Interface edits in a nanobody against Csm2

The starting design is a 120-residue nanobody modelled against Csm2, a bacterial CRISPR system protein.

Target: MTVFNLWKDREKGLIDPLLFSETAEKFAREIGGEGKKGRNLNKGTQLRRFFDEIVRLQSQAKNDAEKWSNLLPYIHMLVSKAAYAEGRKLVSSSFVDLIKSGINQIETPRDLNVFTNFFESFMGFYKLYGPN

Starting design: QVQLQESGGGLVQPGGSLRLSCAASGSISGIHKMGWYRQTPGNQRELVATISFLGVPVYADSLKGRFTISRENAENTVYLQMNSLKPEDTAIYYCKYVLYLSGGGAERYWGQGTQVTVSS

In silico complex, binder last:
Amino acid sequence: MTVFNLWKDREKGLIDPLLFSETAEKFAREIGGEGKKGRNLNKGTQLRRFFDEIVRLQSQAKNDAEKWSNLLPYIHMLVSKAAYAEGRKLVSSSFVDLIKSGINQIETPRDLNVFTNFFESFMGFYKLYGPN
Amino acid sequence: QVQLQESGGGLVQPGGSLRLSCAASGSISGIHKMGWYRQTPGNQRELVATISFLGVPVYADSLKGRFTISRENAENTVYLQMNSLKPEDTAIYYCKYVLYLSGGGAERYWGQGTQVTVSS
């Protein structure tokens, strides 16, 4: 499912104005609430592993933009890792959908930058709403 | 460099089903994503579904599981199975092809569209 948009207008370069605020907070409340009800579900440390990996990939894309197509399989591997974690009941389907939706929108390095900033905002709100 | 041919649209009664197809041809080698969008008069094209180069689908939330996107391997053809159709699904459905470039860009191609009309 597409659960959010990175862009209000991709062609004009207009980021969704609520992306880093209301949208990030909404998902932190939803996914954090699920985590508080589950055993070992959506723990902040587990979600941070995904955030750390996307930040690492963003850094690689900045250092070697000529190799963008080579990075795409590794970026999409995060979907597989999220599905695996879901099968182990470590993350909820809501988190997997967030990952799928975000990764699917990454077509260029700029899209990766926007998604990384969204994920950072989400993790910031997750400190308030998630389980420990 | 990429040509898209949609088919499968038409007139159907509420509750009915249609299967759209989109065949890509031309310079189609490389990592790519395909998808379906729809447009009603006076509105922007809205996402219906996409499928990644690894076969991972993503759907618009408003569809509530009524539509399924799938891909045939060697033919570079995607399908949209539309079930439980409602009058609100009436629109022109467009196929989109996104080719990822090694230098960090993307090329985006659209089909000509196929009309889907849901009316009693």

Numbering is sequential along each chain. The binder's CDR2 lies along a helical surface: Phe53 meets target Leu72, Pro73 and His76, Leu54 meets His76, and Val56 and Val58 cover Val79, Lys100 and Asn104. Binder Thr50 and Lys33 hydrogen-bond to Asn104, while Lys33, Val98, Tyr100 and Arg108 surround the target's Glu107.

All structures and binding outcomes here are computer predictions, not measurements. Each mutant is made from and compared with the template, the best design so far. Edited residues are always the binder's.

1. Phenylalanine 53 to glutamate with leucine 54 to phenylalanine is predicted to cause a large loss of affinity. The model cannot place the mutant reliably. A charged carboxylate plausibly suits target Leu72 and Pro73 less than the original ring, although either edit could be responsible.

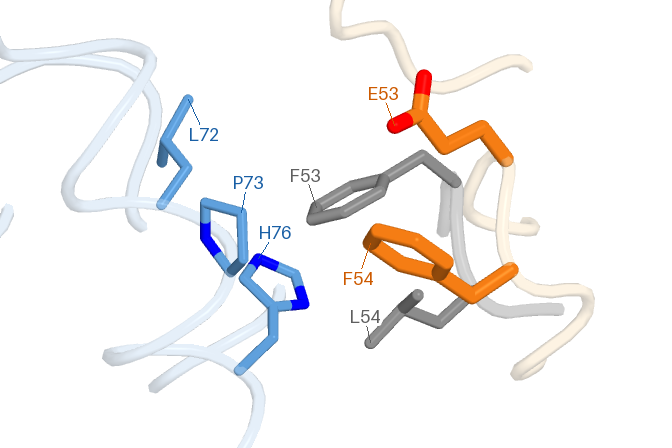
Phenylalanine 53 to glutamate and leucine 54 to phenylalanine, laid onto the template's pose near target Leu72, Pro73 and His76, with old side chains gray, new ones orange and target residues blue. These views use one predicted model apiece and draw its polar contacts as dashes; the discussion ignores those that don't recur across predictions.

2. With valine 58 to phenylalanine and tyrosine 100 to lysine, the modelled hold on the target is much weaker. No dependable pose emerges. The larger ring may crowd target Lys100 and Asn104, and lysine, though opposite in charge to Glu107, lacks the flat face that tyrosine lays against that residue and Leu72.

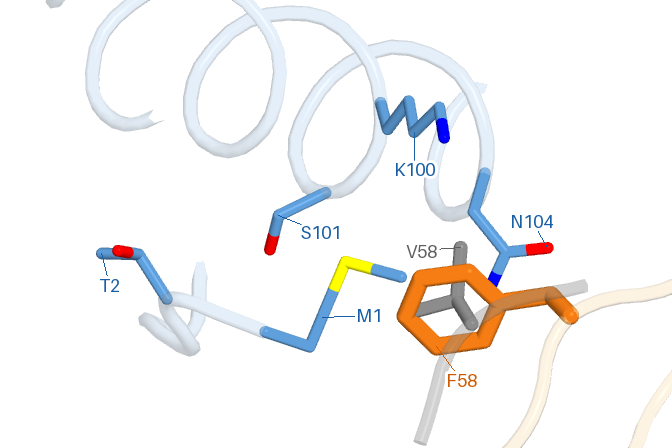
Valine 58 to phenylalanine, with target Lys100, Ser101 and Asn104.

3. For phenylalanine 53 to proline with alanine 106 to valine, we expect binding far weaker than the template's. The mutant's position is uncertain. Ala106 only grazes target Glu107 and Thr108, whereas Phe53 covers three target residues, and proline with the neighbouring Leu54 may offer too little surface to replace it.

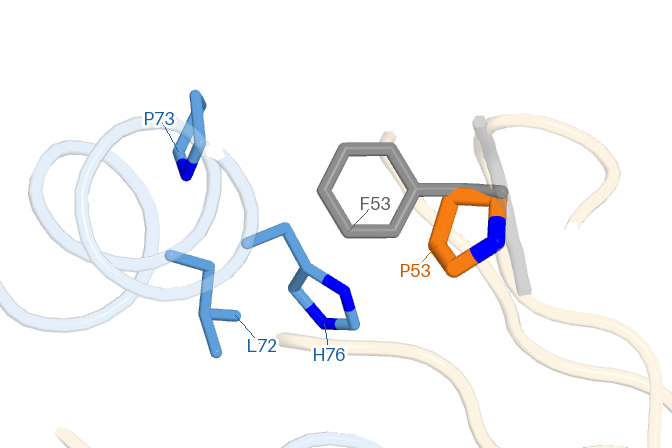
Phenylalanine 53 to proline, with target Leu72, Pro73 and His76.

4. Tyrosine 59 to phenylalanine with tyrosine 100 to tryptophan probably impairs binding severely, as modelled. Again the pose is unresolved. Tyr59 merely brushes target Met1, so suspicion falls on position 100, where the site at Leu72 and Glu107 may need tyrosine's particular size and shape.

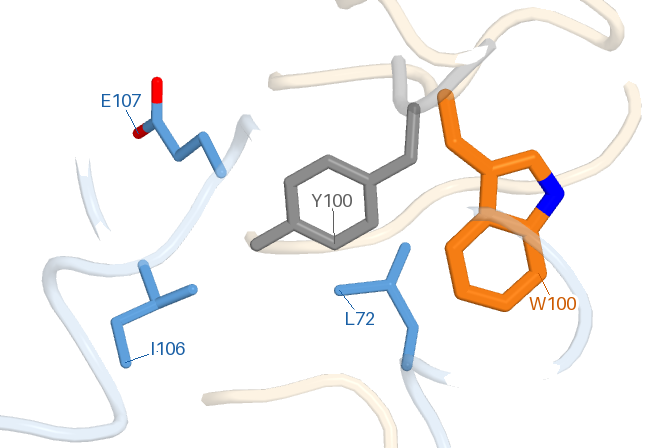
Tyrosine 100 to tryptophan, with target Leu72, Ile106 and Glu107.

5. Tyrosine 59 to arginine with leucine 101 to arginine gives essentially no predicted change in affinity. Arg59 makes no lasting contact, and Arg101 skims target Trp68 and Ser69 as leucine does. Binder Val56 loses its packing on Lys100. Both edited positions are peripheral, which may explain their tolerance of charge. The starting design remains the template.

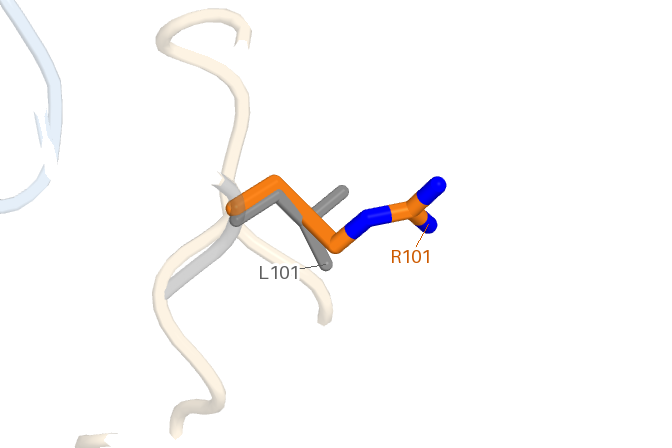
Leucine 101 to arginine, with no target residue near enough to be drawn.

6. With phenylalanine 53 to proline and leucine 54 to tyrosine, the computed hold is much stronger. Pro53 only grazes target His76, but Tyr54 packs against both Pro73 and His76. Binder Val56 gains a backbone hydrogen bond to Asn104 and Val58 reaches Ser101, while Ile31 leaves Pro73 and Thr50 loses its bond to Asn104. Set beside mutant 3, this suggests that proline works when a neighbouring ring takes over the packing on the helix. This mutant becomes the template.

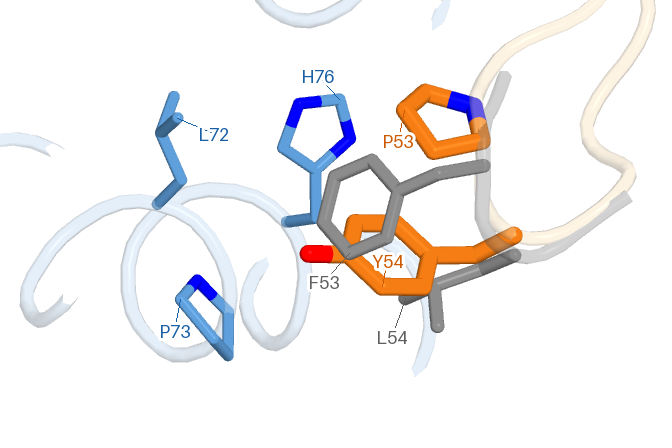
Phenylalanine 53 to proline and leucine 54 to tyrosine, with target Leu72, Pro73 and His76.

7. For tyrosine 54 to leucine with glycine 104 to proline, expected binding falls far below the template's. No trustworthy pose is found. The reversion removes the ring from target Pro73 and His76, and proline may also distort CDR3 where glycine passes lightly over Ala65, Trp68, Thr108 and Pro109.

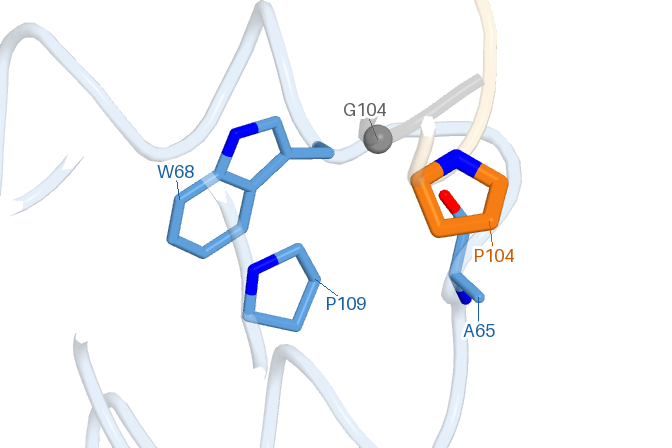
Glycine 104 to proline, with target Ala65, Trp68 and Pro109.

8. Threonine 50 to serine with glycine 105 to arginine is predicted to improve binding. Ser50 restores the hydrogen bond to target Asn104, while Arg105 only brushes Thr108. Two backbone hydrogen bonds disappear, from binder Val56 to Asn104 and from binder Ser102 to Trp68. The smaller serine may position its hydroxyl more easily, but the edits are not tested separately. Both pass into the template.

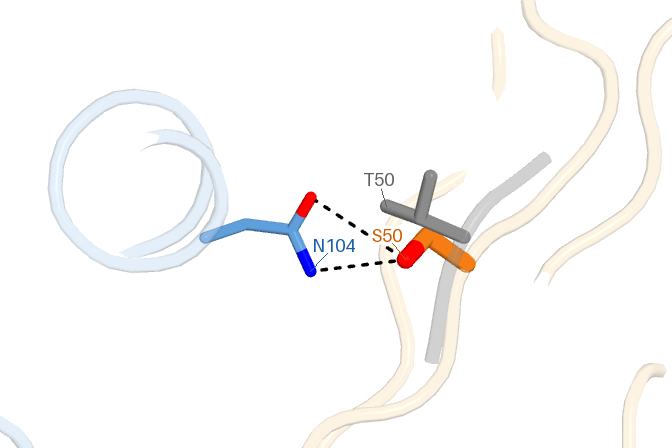
Threonine 50 to serine, with target Asn104.

9. Lysine 33 to threonine with arginine 105 to serine brings a large predicted loss of affinity. Lys33 forms a salt bridge with target Glu107 and a hydrogen bond to the Asn104 backbone; the short, neutral threonine keeps neither. Position 105 still grazes Thr108, making the lysine's removal the likelier cause. New links from binder Lys96 to Glu107 and binder Gly103 to Ala65 do not compensate.

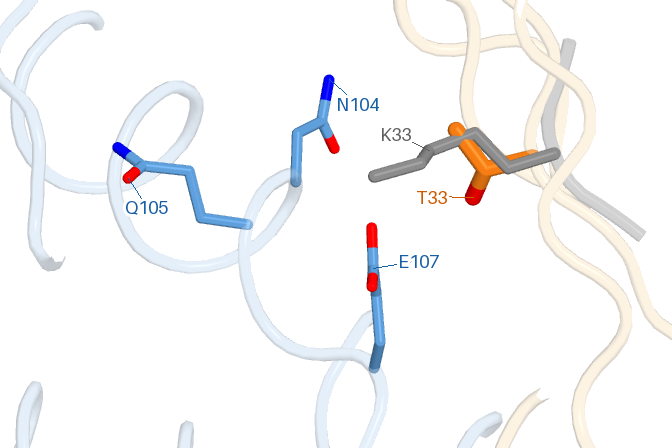
Lysine 33 to threonine, with target Asn104, Gln105 and Glu107.

10. With valine 56 to glutamate and serine 102 to methionine, the modelled hold is weaker. Glu56 hydrogen-bonds to target His76 and packs on it and Val79, but gives up valine's contact with Lys100. Met102 hardly meets Glu66. The cost of partly burying a charge beside Val79 may outweigh the new bond.

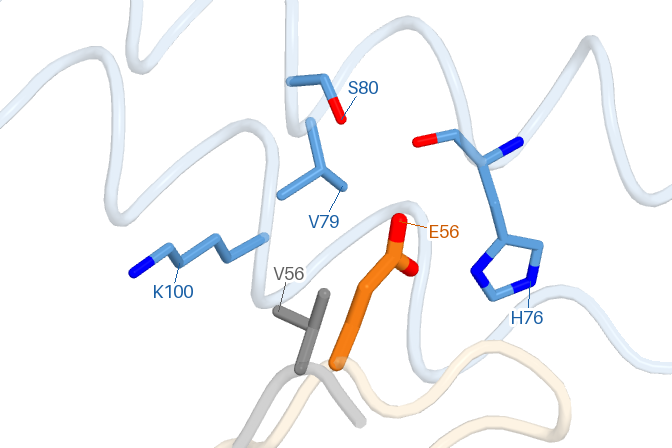
Valine 56 to glutamate, with target His76, Val79 and Lys100.

11. For serine 102 to tyrosine with arginine 108 to glycine, we expect much weaker binding than the template's. Tyr102 only skims target Glu66, and Gly108 loses arginine's salt bridge to Glu107. That bridge appears to be worth more than any relief from repulsion by the target's nearby Arg10.

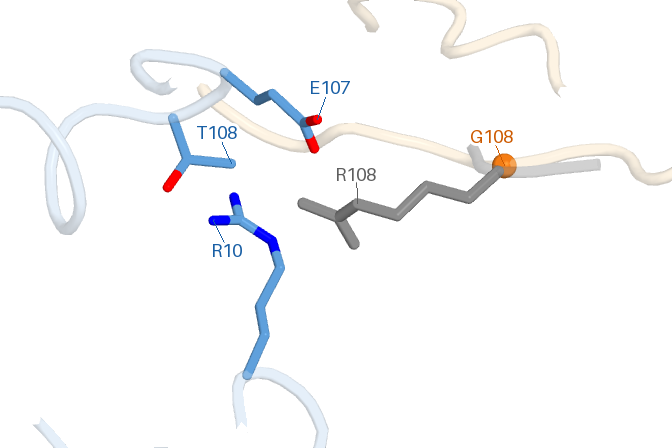
Arginine 108 to glycine, with target Arg10, Glu107 and Thr108.

12. Tyrosine 54 to serine with leucine 101 to proline probably impairs binding greatly, the model finding no reliable placement. Serine keeps a hydroxyl but lacks the ring that covers target Pro73 and His76. Leu101 has little contact with Trp68 to lose, though proline could reshape CDR3.

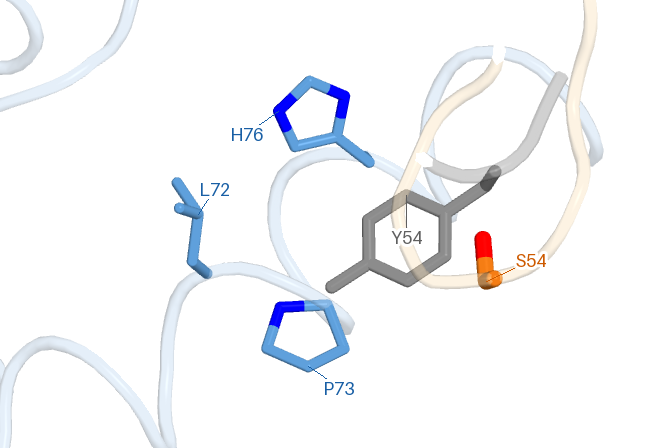
Tyrosine 54 to serine, with target Leu72, Pro73 and His76.

13. Tyrosine 54 to leucine with glycine 103 to aspartate gives a large computed drop in affinity. The pose is undetermined. Aspartate could repel target Glu66, which Gly103 brushes. Still, every mutant pairing Pro53 with a nonaromatic residue 54 fares this way, whatever its CDR3 edit, which points toward the missing ring.

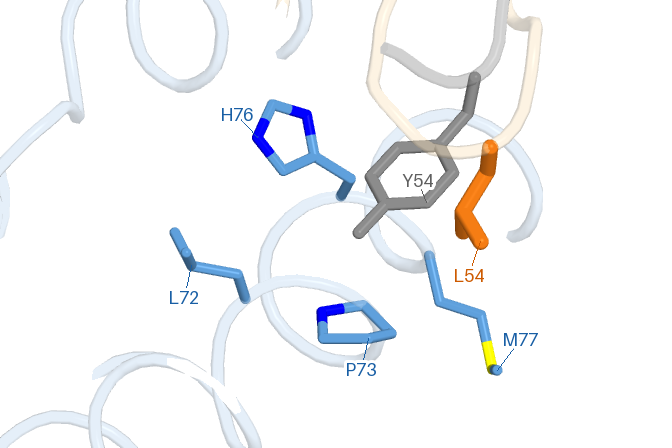
Tyrosine 54 to leucine, with target Leu72, Pro73, His76 and Met77.

14. With serine 50 to glycine and tyrosine 59 to valine, the predicted hold is weaker. Gly50 loses the hydrogen bond to target Asn104, and Val59 loses slight contacts with Thr2 and Val3. Binder Val56 leaves Val79 and Lys100, and binder Asp61 nears the like-charged Asp97. These changes seem to outweigh new contacts from binder Tyr54 to Leu72 and Lys96 to Glu107.

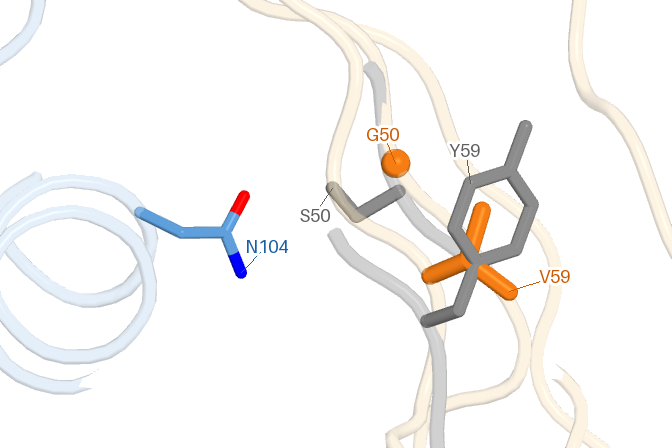
Serine 50 to glycine and tyrosine 59 to valine, with target Asn104.

15. For serine 50 to leucine with tyrosine 59 to aspartate, expected binding is far below the template's. Leu50 packs against target Asn104 without a hydrogen bond, and Asp59 makes no stable contact. Binder Pro53, Tyr54 and Lys96 gain contacts with His76, Leu72 and Glu107, respectively, without offsetting the loss. Nonpolar bulk may be a poor partner for the asparagine amide, though the added charge could also contribute.

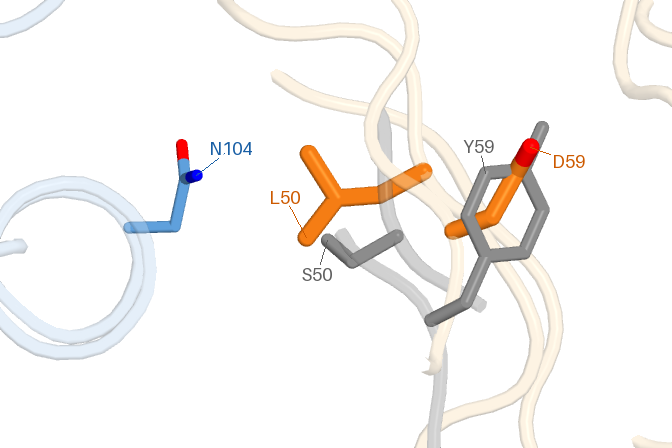
Serine 50 to leucine and tyrosine 59 to aspartate, with target Asn104.

The best design overall is mutant 8, carrying Ser50, Pro53, Tyr54 and Arg105. Its interface is modelled with confidence, and its predicted binding is far stronger than the starting design's.

Final design: QVQLQESGGGLVQPGGSLRLSCAASGSISGIHKMGWYRQTPGNQRELVASISPYGVPVYADSLKGRFTISRENAENTVYLQMNSLKPEDTAIYYCKYVLYLSGGRAERYWGQGTQVTVSS

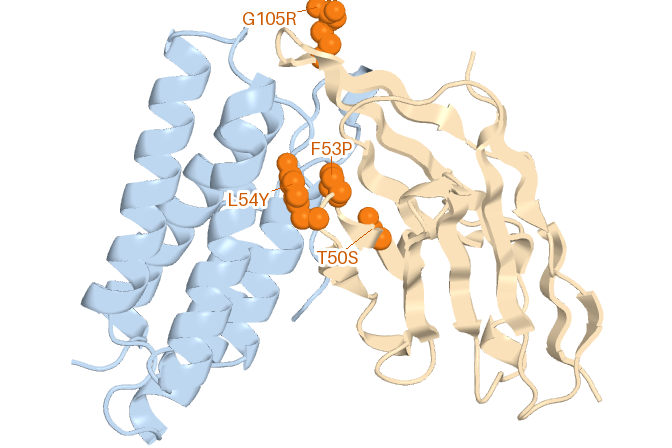
The whole final complex, with the target pale blue, the binder pale orange and side chains that differ from the start as orange spheres.

Because edits come in pairs, individual preferences remain inferences. The predictions favor an aromatic ring against target Pro73 and His76, best supplied by binder Tyr54 beside Pro53. At target Asn104 they favor a small hydroxyl side chain at binder position 50, with compact nonpolar valines at 56 and 58 covering the adjoining Val79 and Lys100. At target Glu107 they favor the long, positive Lys33 and Arg108, alongside Val98 and a Tyr100 that also reaches Leu72. They weigh against removing either salt bridge, leaving Pro53 without its aromatic neighbour, replacing Tyr100, placing acids at 53 or 56, and adding bulk at 50 or 58.